Nanobody variants against a carrier domain-containing protein

Target, a carrier domain-containing protein (possibly one domain of it): MEDNEFSTPTERRLAEIWAEVLRLDTVKRDQDFFEIGGDSLLATTVVLEACRVWDVKFTVRVLLAAPVLAELAERVDELVARAGQRPQREAM

Starting nanobody, numbered sequentially and not by an antibody scheme: QLQLVESGGGLVQAGGSLRLSCTASGSTYDMGWFRQGPGKEREFVAYIRWSGDKTYYADSVKGRFTISRDNAKNTLYLQMNSLKSEDTAVYYCAAPDSATALDDVWGKGTRVTVSS

The predicted pose of the binder on its target:
Amino acid sequence: MEDNEFSTPTERRLAEIWAEVLRLDTVKRDQDFFEIGGDSLLATTVVLEACRVWDVKFTVRVLLAAPVLAELAERVDELVARAGQRPQREAM
Amino acid sequence: QLQLVESGGGLVQAGGSLRLSCTASGSTYDMGWFRQGPGKEREFVAYIRWSGDKTYYADSVKGRFTISRDNAKNTLYLQMNSLKSEDTAVYYCAAPDSATALDDVWGKGTRVTVSS
């Protein structure tokens, strides 16, 4: 695993989702979803799973705008923080 | 508030071509095309990033569809060639509501029907 260290728990968990969906052994924080084998169908699968795991709502557009793992993880953290203003537990 | 209006949809025979337009009421960042076919979920078609010349296409349309934009007219285009019946859908234009947007602005859509 390159670098071996994710910056946040969201990055680590998102990397696990990407690895499973893309059928890869590992995913690095600086990799672009579409450059490592992602396509439109797999993007939908990732987005649906992320929405379920973090209990948030967003569309494939967010992944298209932030296709690097660390970038998408940041967007997911922002969504979780926004949802926490609506008596929901924040993920850590 | 940013508004997006699609146009250019219609009835076309398989193998034909159609050009969709999406006019934005103001400056935009990234922009993209999505579609929803009968009984299907809305799916990604094509996307163009503001920060560079990076474009993305769904595998089902690569080589047949071309996304482009004209900044002087605040207009996004989708050139659709070699149309197939599977391309029948309502086509939506989308853009983020701000530079860091987690939310999208959507047009009301334009219908494309491809007859065999």

All structures and binding changes below were predicted by computation, not observed in an experiment.

1. The first round put serine in place of Arg49 and leucine in place of Pro96 in the nanobody. Arg49 had rested against target Ala65, and Pro96 against target Arg61. For binding to the target, the pair was predicted to be detrimental. The variant could not be placed reliably, and neither swap could be blamed alone. The starting design remained the running best.

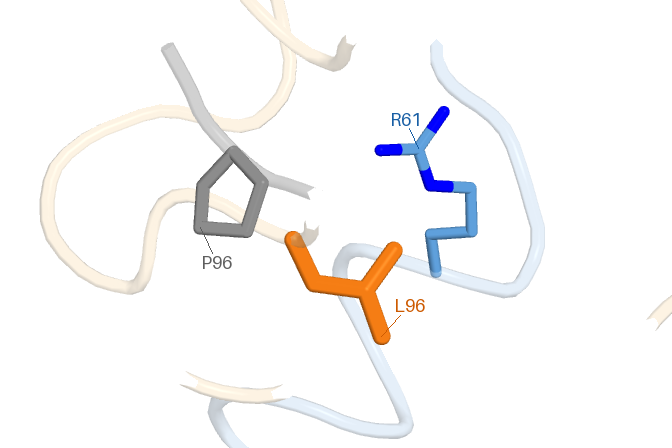
Leucine (orange) in place of binder Pro96 (gray), with target Arg61 (blue). Here and below, any dashes link polar atoms that lie close in one sampled model; only those that persist from model to model count as bonds in the text.

2. Arginine went in place of Lys54, which had no stable contact with the target. Per the calculation, the swap appeared to be neutral, and it was not kept. The arginine only grazed target Asp32 and Glu35, while binder Asp104 lost its hydrogen bond to target Thr59. The charges were complementary, but probably met too loosely to matter.

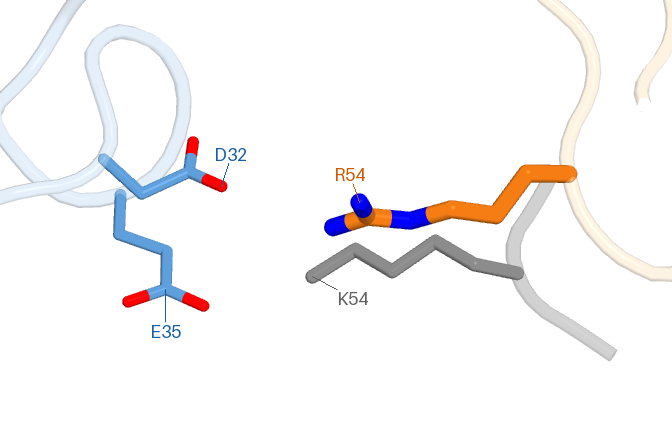
Arginine in place of binder Lys54, with target Asp32 and Glu35.

3. Valine was tried in place of Arg49, the residue lying against target Ala65. This variant was predicted to bind worse than the running best and was dropped. No dependable bound arrangement emerged. A branched, hydrophobic side chain may have suited this spot poorly.

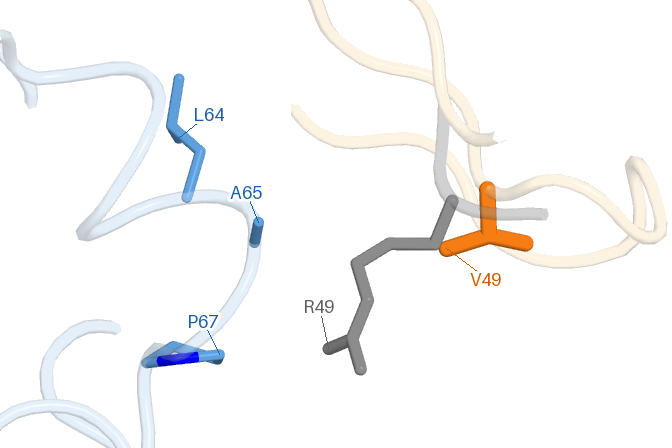
An overlay of valine in place of binder Arg49, with target Leu64, Ala65 and Pro67.

4. This round put proline in place of Leu102 and arginine in place of Asp103. Leu102 had nestled among target helix residues Arg75, Glu78, Leu79 and Arg82, and Asp103 had formed a salt bridge with that Arg82. For predicted binding, the pair was detrimental, and it was discarded. The binder's position became uncertain. Proline may have distorted the loop, or the new arginine may have repelled target Arg82.

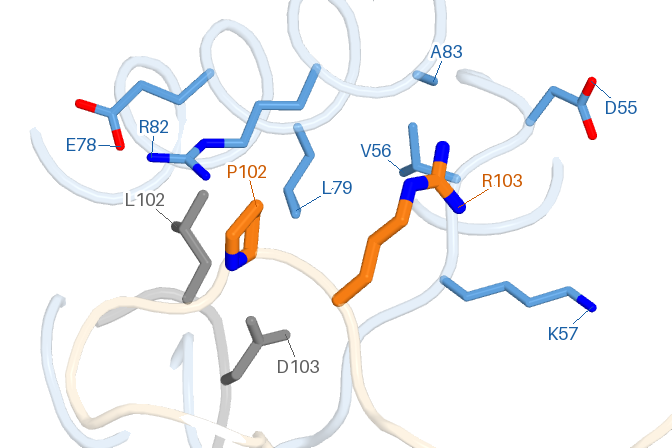
Proline and arginine in place of binder Leu102 and Asp103, with target residues including Glu78, Leu79 and Arg82.

5. Valine went in place of Tyr47, and glutamate in place of Ala95. Tyr47 had lain against target Arg61 and Leu64, whereas Ala95 had no lasting contact. Per the model, the swaps appeared to compromise binding, and neither was kept. The complex could not be modelled with confidence. Either losing the ring or adding a charge at a possibly enclosed position could have been responsible.

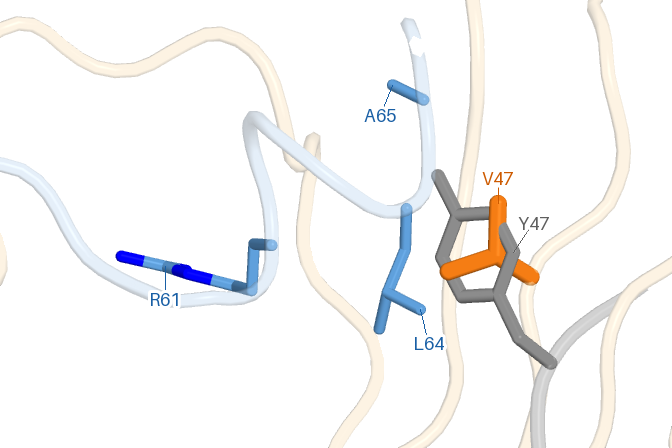
Valine in place of binder Tyr47, with target Arg61, Leu64 and Ala65.

6. Alanine in place of Trp50 was combined with arginine in place of Lys54. Neither old residue had touched the target consistently. For this variant, the interface was predicted to bind better, and it became the running best. Ala50 made no stable contact, Arg54 brushed target Phe34, and binder Asp104 lost its hydrogen bond to target Thr59. These contacts did not explain the gain. Since Arg54 alone had been neutral, removing the bulky tryptophan probably mattered, by itself or together with the arginine.

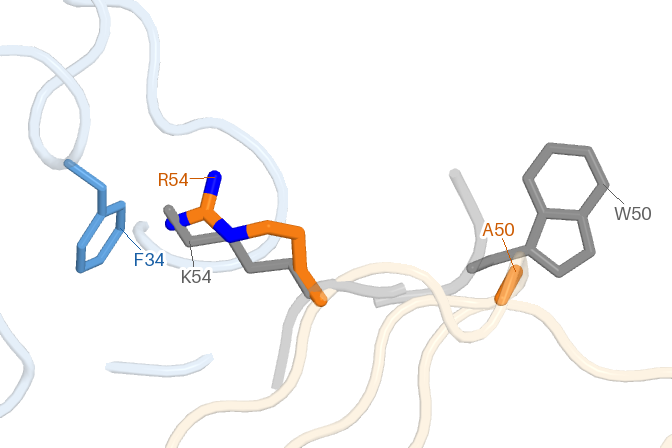
An overlay of alanine and arginine in place of binder Trp50 and Lys54, with target Phe34.

7. Isoleucine went in place of Leu102, and glycine in place of Asp104. Leu102 had contacted target Arg75, Glu78, Leu79 and Arg82, with a backbone hydrogen bond to target Arg61. Asp104 had pressed against that Arg61 and formed a salt bridge with it. For binding, the pair was computed to be highly detrimental, and it was dropped. No reliable placement was found. Losing the salt bridge and loosening the loop with glycine was a plausible cause, though isoleucine could have contributed.

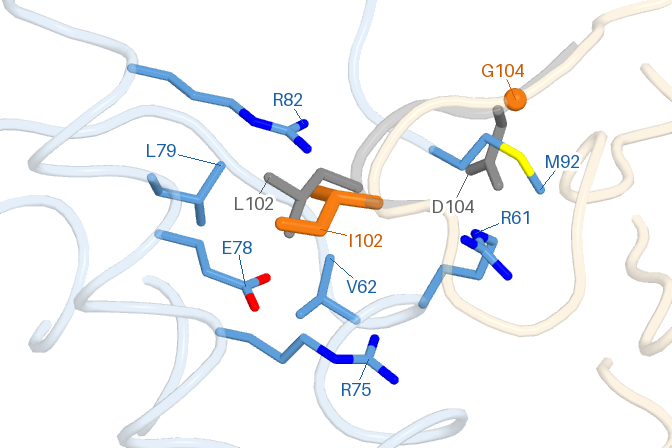
Isoleucine and glycine in place of binder Leu102 and Asp104, with target residues including Arg61, Arg75, Leu79 and Arg82.

8. Phenylalanine was tried in place of Arg49, which in the running best hydrogen-bonded to the backbone of target Leu64. Per the prediction, the swap appeared to compromise binding severely, and it was not kept. The variant had no well-defined position on the target. Together with the valine result, this suggested that hydrophobic bulk fitted poorly here.

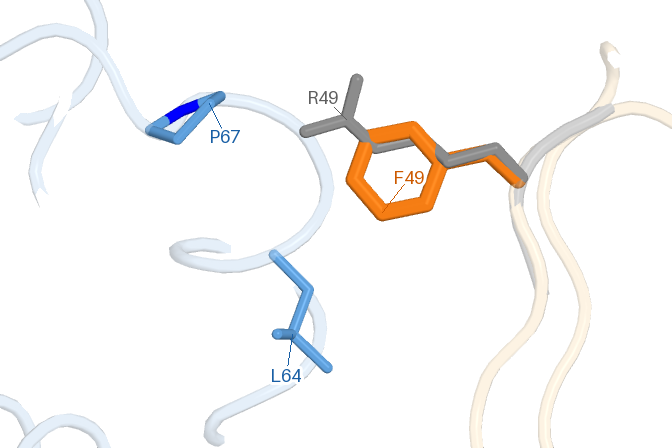
An overlay of phenylalanine in place of binder Arg49, with target Leu64 and Pro67.

9. This round put glutamine in place of Tyr56 and tyrosine in place of Pro96. Tyr56 had leaned on target Phe34 and Leu64, and Pro96 on target Arg61. The variant was expected to bind far worse and was discarded. Its contacts could not be trusted. Glutamine may have covered the hydrophobic patch poorly, or tyrosine may have crowded target Arg61.

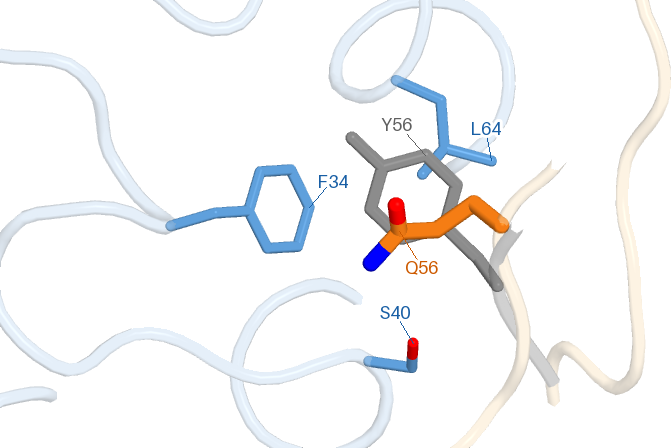
Glutamine in place of binder Tyr56, with target Phe34, Ser40 and Leu64.

10. Phenylalanine went in place of Tyr56, and glycine in place of Asp103. The tyrosine had touched target Phe34 and Leu64, and the aspartate had paired with target Arg82. For modelled binding, the swaps were neutral, and the running best stood. Phe56 kept both hydrophobic contacts, suggesting that the ring mattered more than the hydroxyl. Gly103 only skimmed target Arg61. Its lost salt bridge was perhaps offset by a new one from binder Arg54 to target Asp32, and by binder Thr100 settling against target Arg82.

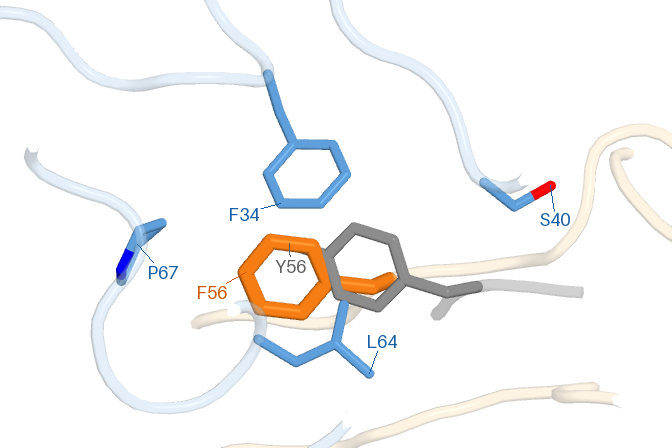
Phenylalanine in place of binder Tyr56, with target Phe34, Ser40, Leu64 and Pro67.

11. Serine was tried in place of Arg49, the hydrogen-bond partner of the target's Leu64 backbone. Per the calculation, the swap appeared to boost binding, and it joined Ala50 and Arg54 in the running best. Ser49 had no stable target contact. Elsewhere, binder Asp30 gained packing and a salt bridge with target Arg61, and binder Phe34 met target Thr59. A small polar residue may have let the nanobody seat itself in a way that valine and phenylalanine did not. This cast suspicion on Leu96 in round 1, although the background there also differed.

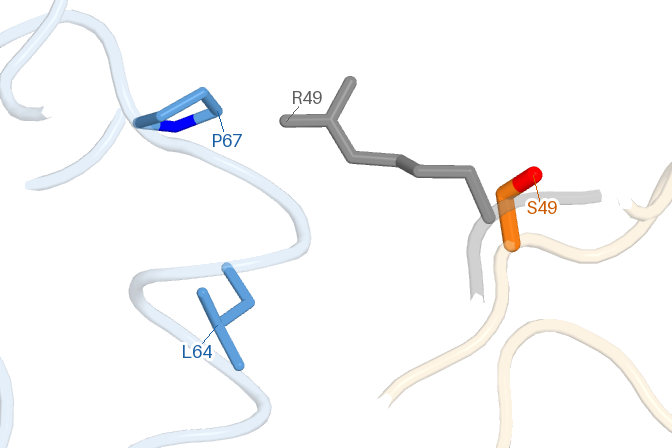
Serine in place of binder Arg49, with target Leu64 and Pro67.

12. Aspartate went in place of Ser51, which made no persistent contact with the target. This variant was predicted to bind essentially no differently and was not carried forward. Asp51 also stayed clear of the target, so its charge probably had little to act on.

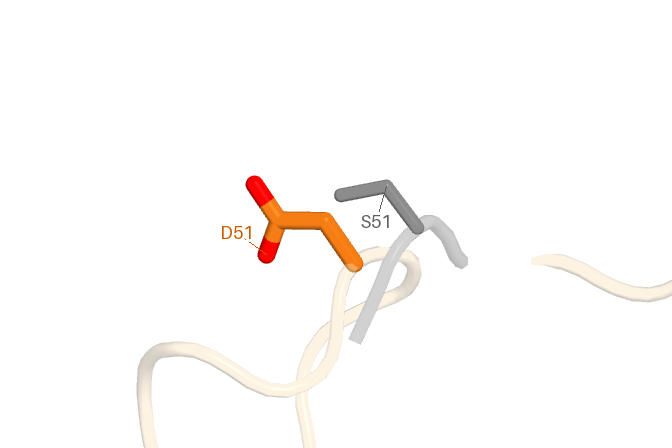
Aspartate in place of binder Ser51, with no target residue near enough to draw.

13. Isoleucine was tried in place of Tyr47, which lay against target Arg61 and Leu64. For binding to the target, the swap was predicted to be strongly detrimental, and it was dropped. No convincing complex emerged. As with valine in round 5, a branched aliphatic side chain seemed a poor substitute for a flat ring, and this time the swap stood alone.

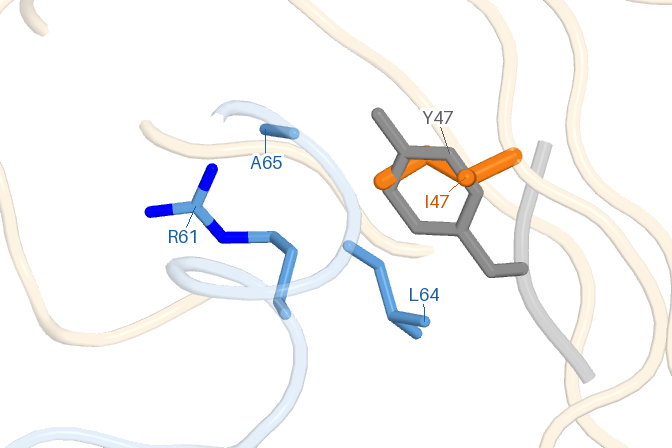
Isoleucine in place of binder Tyr47, with target Arg61, Leu64 and Ala65.

14. Methionine went in place of Arg54, and glutamate in place of Leu102. By now Arg54 hydrogen-bonded to the backbone of target Leu64, and Leu102 sat against target Arg75, Glu78 and Leu79. Per the model, the pair appeared to compromise binding badly, and it was discarded. The bound geometry was unresolved. Methionine could not donate that hydrogen bond, and glutamate may have been unwelcome beside target Glu78 and Leu79, but the effects were not separated.

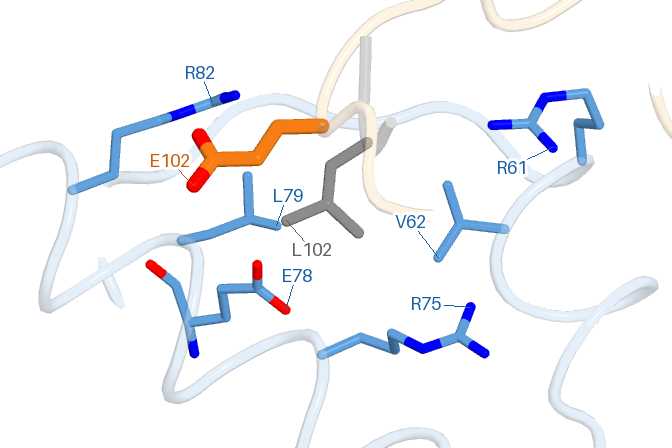
An overlay of glutamate in place of binder Leu102, with target residues including Arg75, Glu78 and Leu79.

15. Phenylalanine went in place of Tyr47, and valine in place of Leu102. Tyr47 had contacted target Arg61 and Leu64, and Leu102 target Arg75, Glu78 and Leu79. For this variant, the interface was predicted to bind far better, and it became the running best. Both new residues kept those contacts, and Phe47 added target Ala65. Binder Asp30 also reached that Ala65, while binder Thr100 gained packing and a backbone hydrogen bond with target Arg75. Slightly smaller side chains of similar character may have allowed a closer fit, though neither swap could be credited alone.

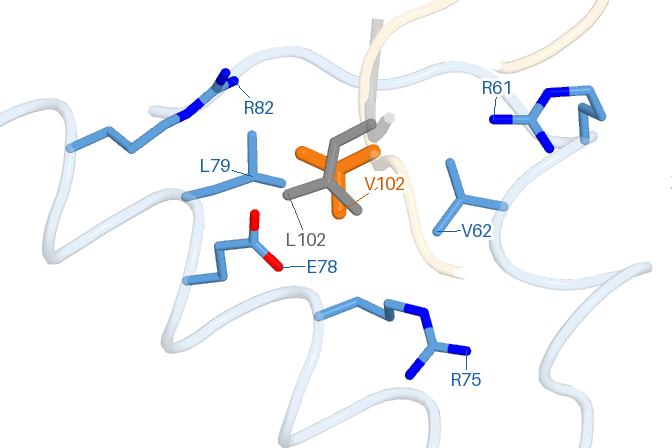
Valine in place of binder Leu102, with target residues including Arg75, Glu78 and Leu79.

16. Isoleucine was tried in place of Ala94, which had only just reached target Arg61. For predicted binding, the swap was neutral, and it was not kept. Ile94 made fuller contact with that arginine, but binder Phe34 lost target Val60 and binder Trp106 lost target Thr59. The gain and the losses presumably cancelled.

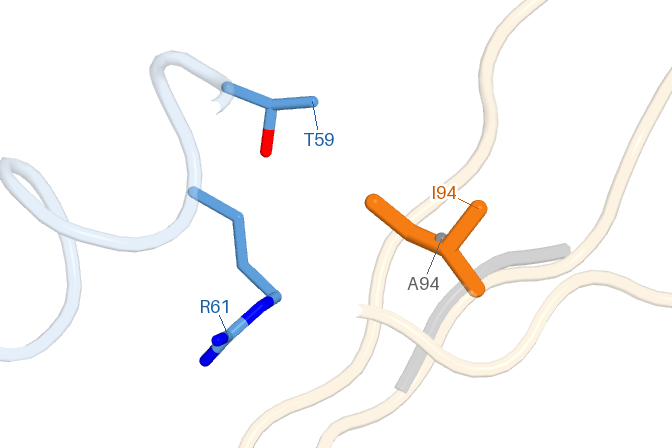
Isoleucine in place of binder Ala94, with target Thr59 and Arg61.

The best design overall came from round 15 and was predicted to bind far better than the start, with a confidently modelled interface. It carried Phe47, Ser49, Ala50, Arg54 and Val102.

Its sequence: QLQLVESGGGLVQAGGSLRLSCTASGSTYDMGWFRQGPGKEREFVAFISASGDRTYYADSVKGRFTISRDNAKNTLYLQMNSLKSEDTAVYYCAAPDSATAVDDVWGKGTRVTVSS

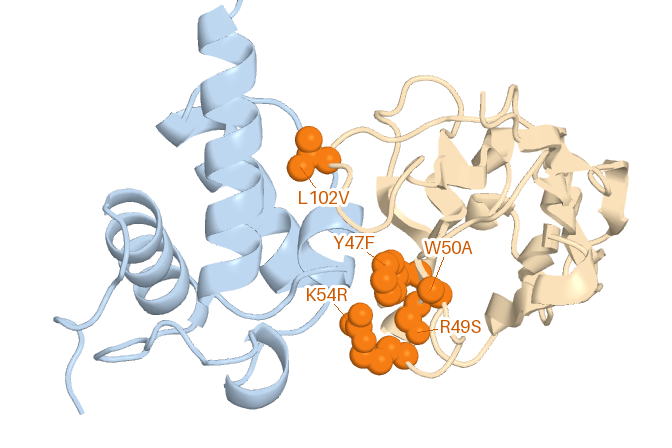
The whole final complex, with the target pale blue, the binder pale orange and the side chains that differ from the start as orange spheres.

The predictions favored a binder that surrounded target Arg61. Binder Asp30 and Asp104 supplied salt bridges, Phe47 and Pro96 supplied packing, and Ala101 added a backbone hydrogen bond. They also favored aromatic rings at binder positions 47 and 56, over the hydrophobic surface of target Phe34, Leu64 and Ala65, with binder Arg54 bonding to the backbone of that Leu64. Against the target helix bearing Arg75, Glu78 and Leu79, the best design placed a compact hydrophobic residue at binder position 102, supported by Thr100. Binder Asp103 paired with target Arg82, although that bridge seemed replaceable. Small residues were favored at binder positions 49 and 50.

The predictions disfavored a branched aliphatic residue at binder position 47 and hydrophobic bulk at 49. With less certainty, because those swaps came in pairs, they also argued against replacing binder Pro96 or Asp104, putting proline or glutamate at 102, and reversing the charge at 103.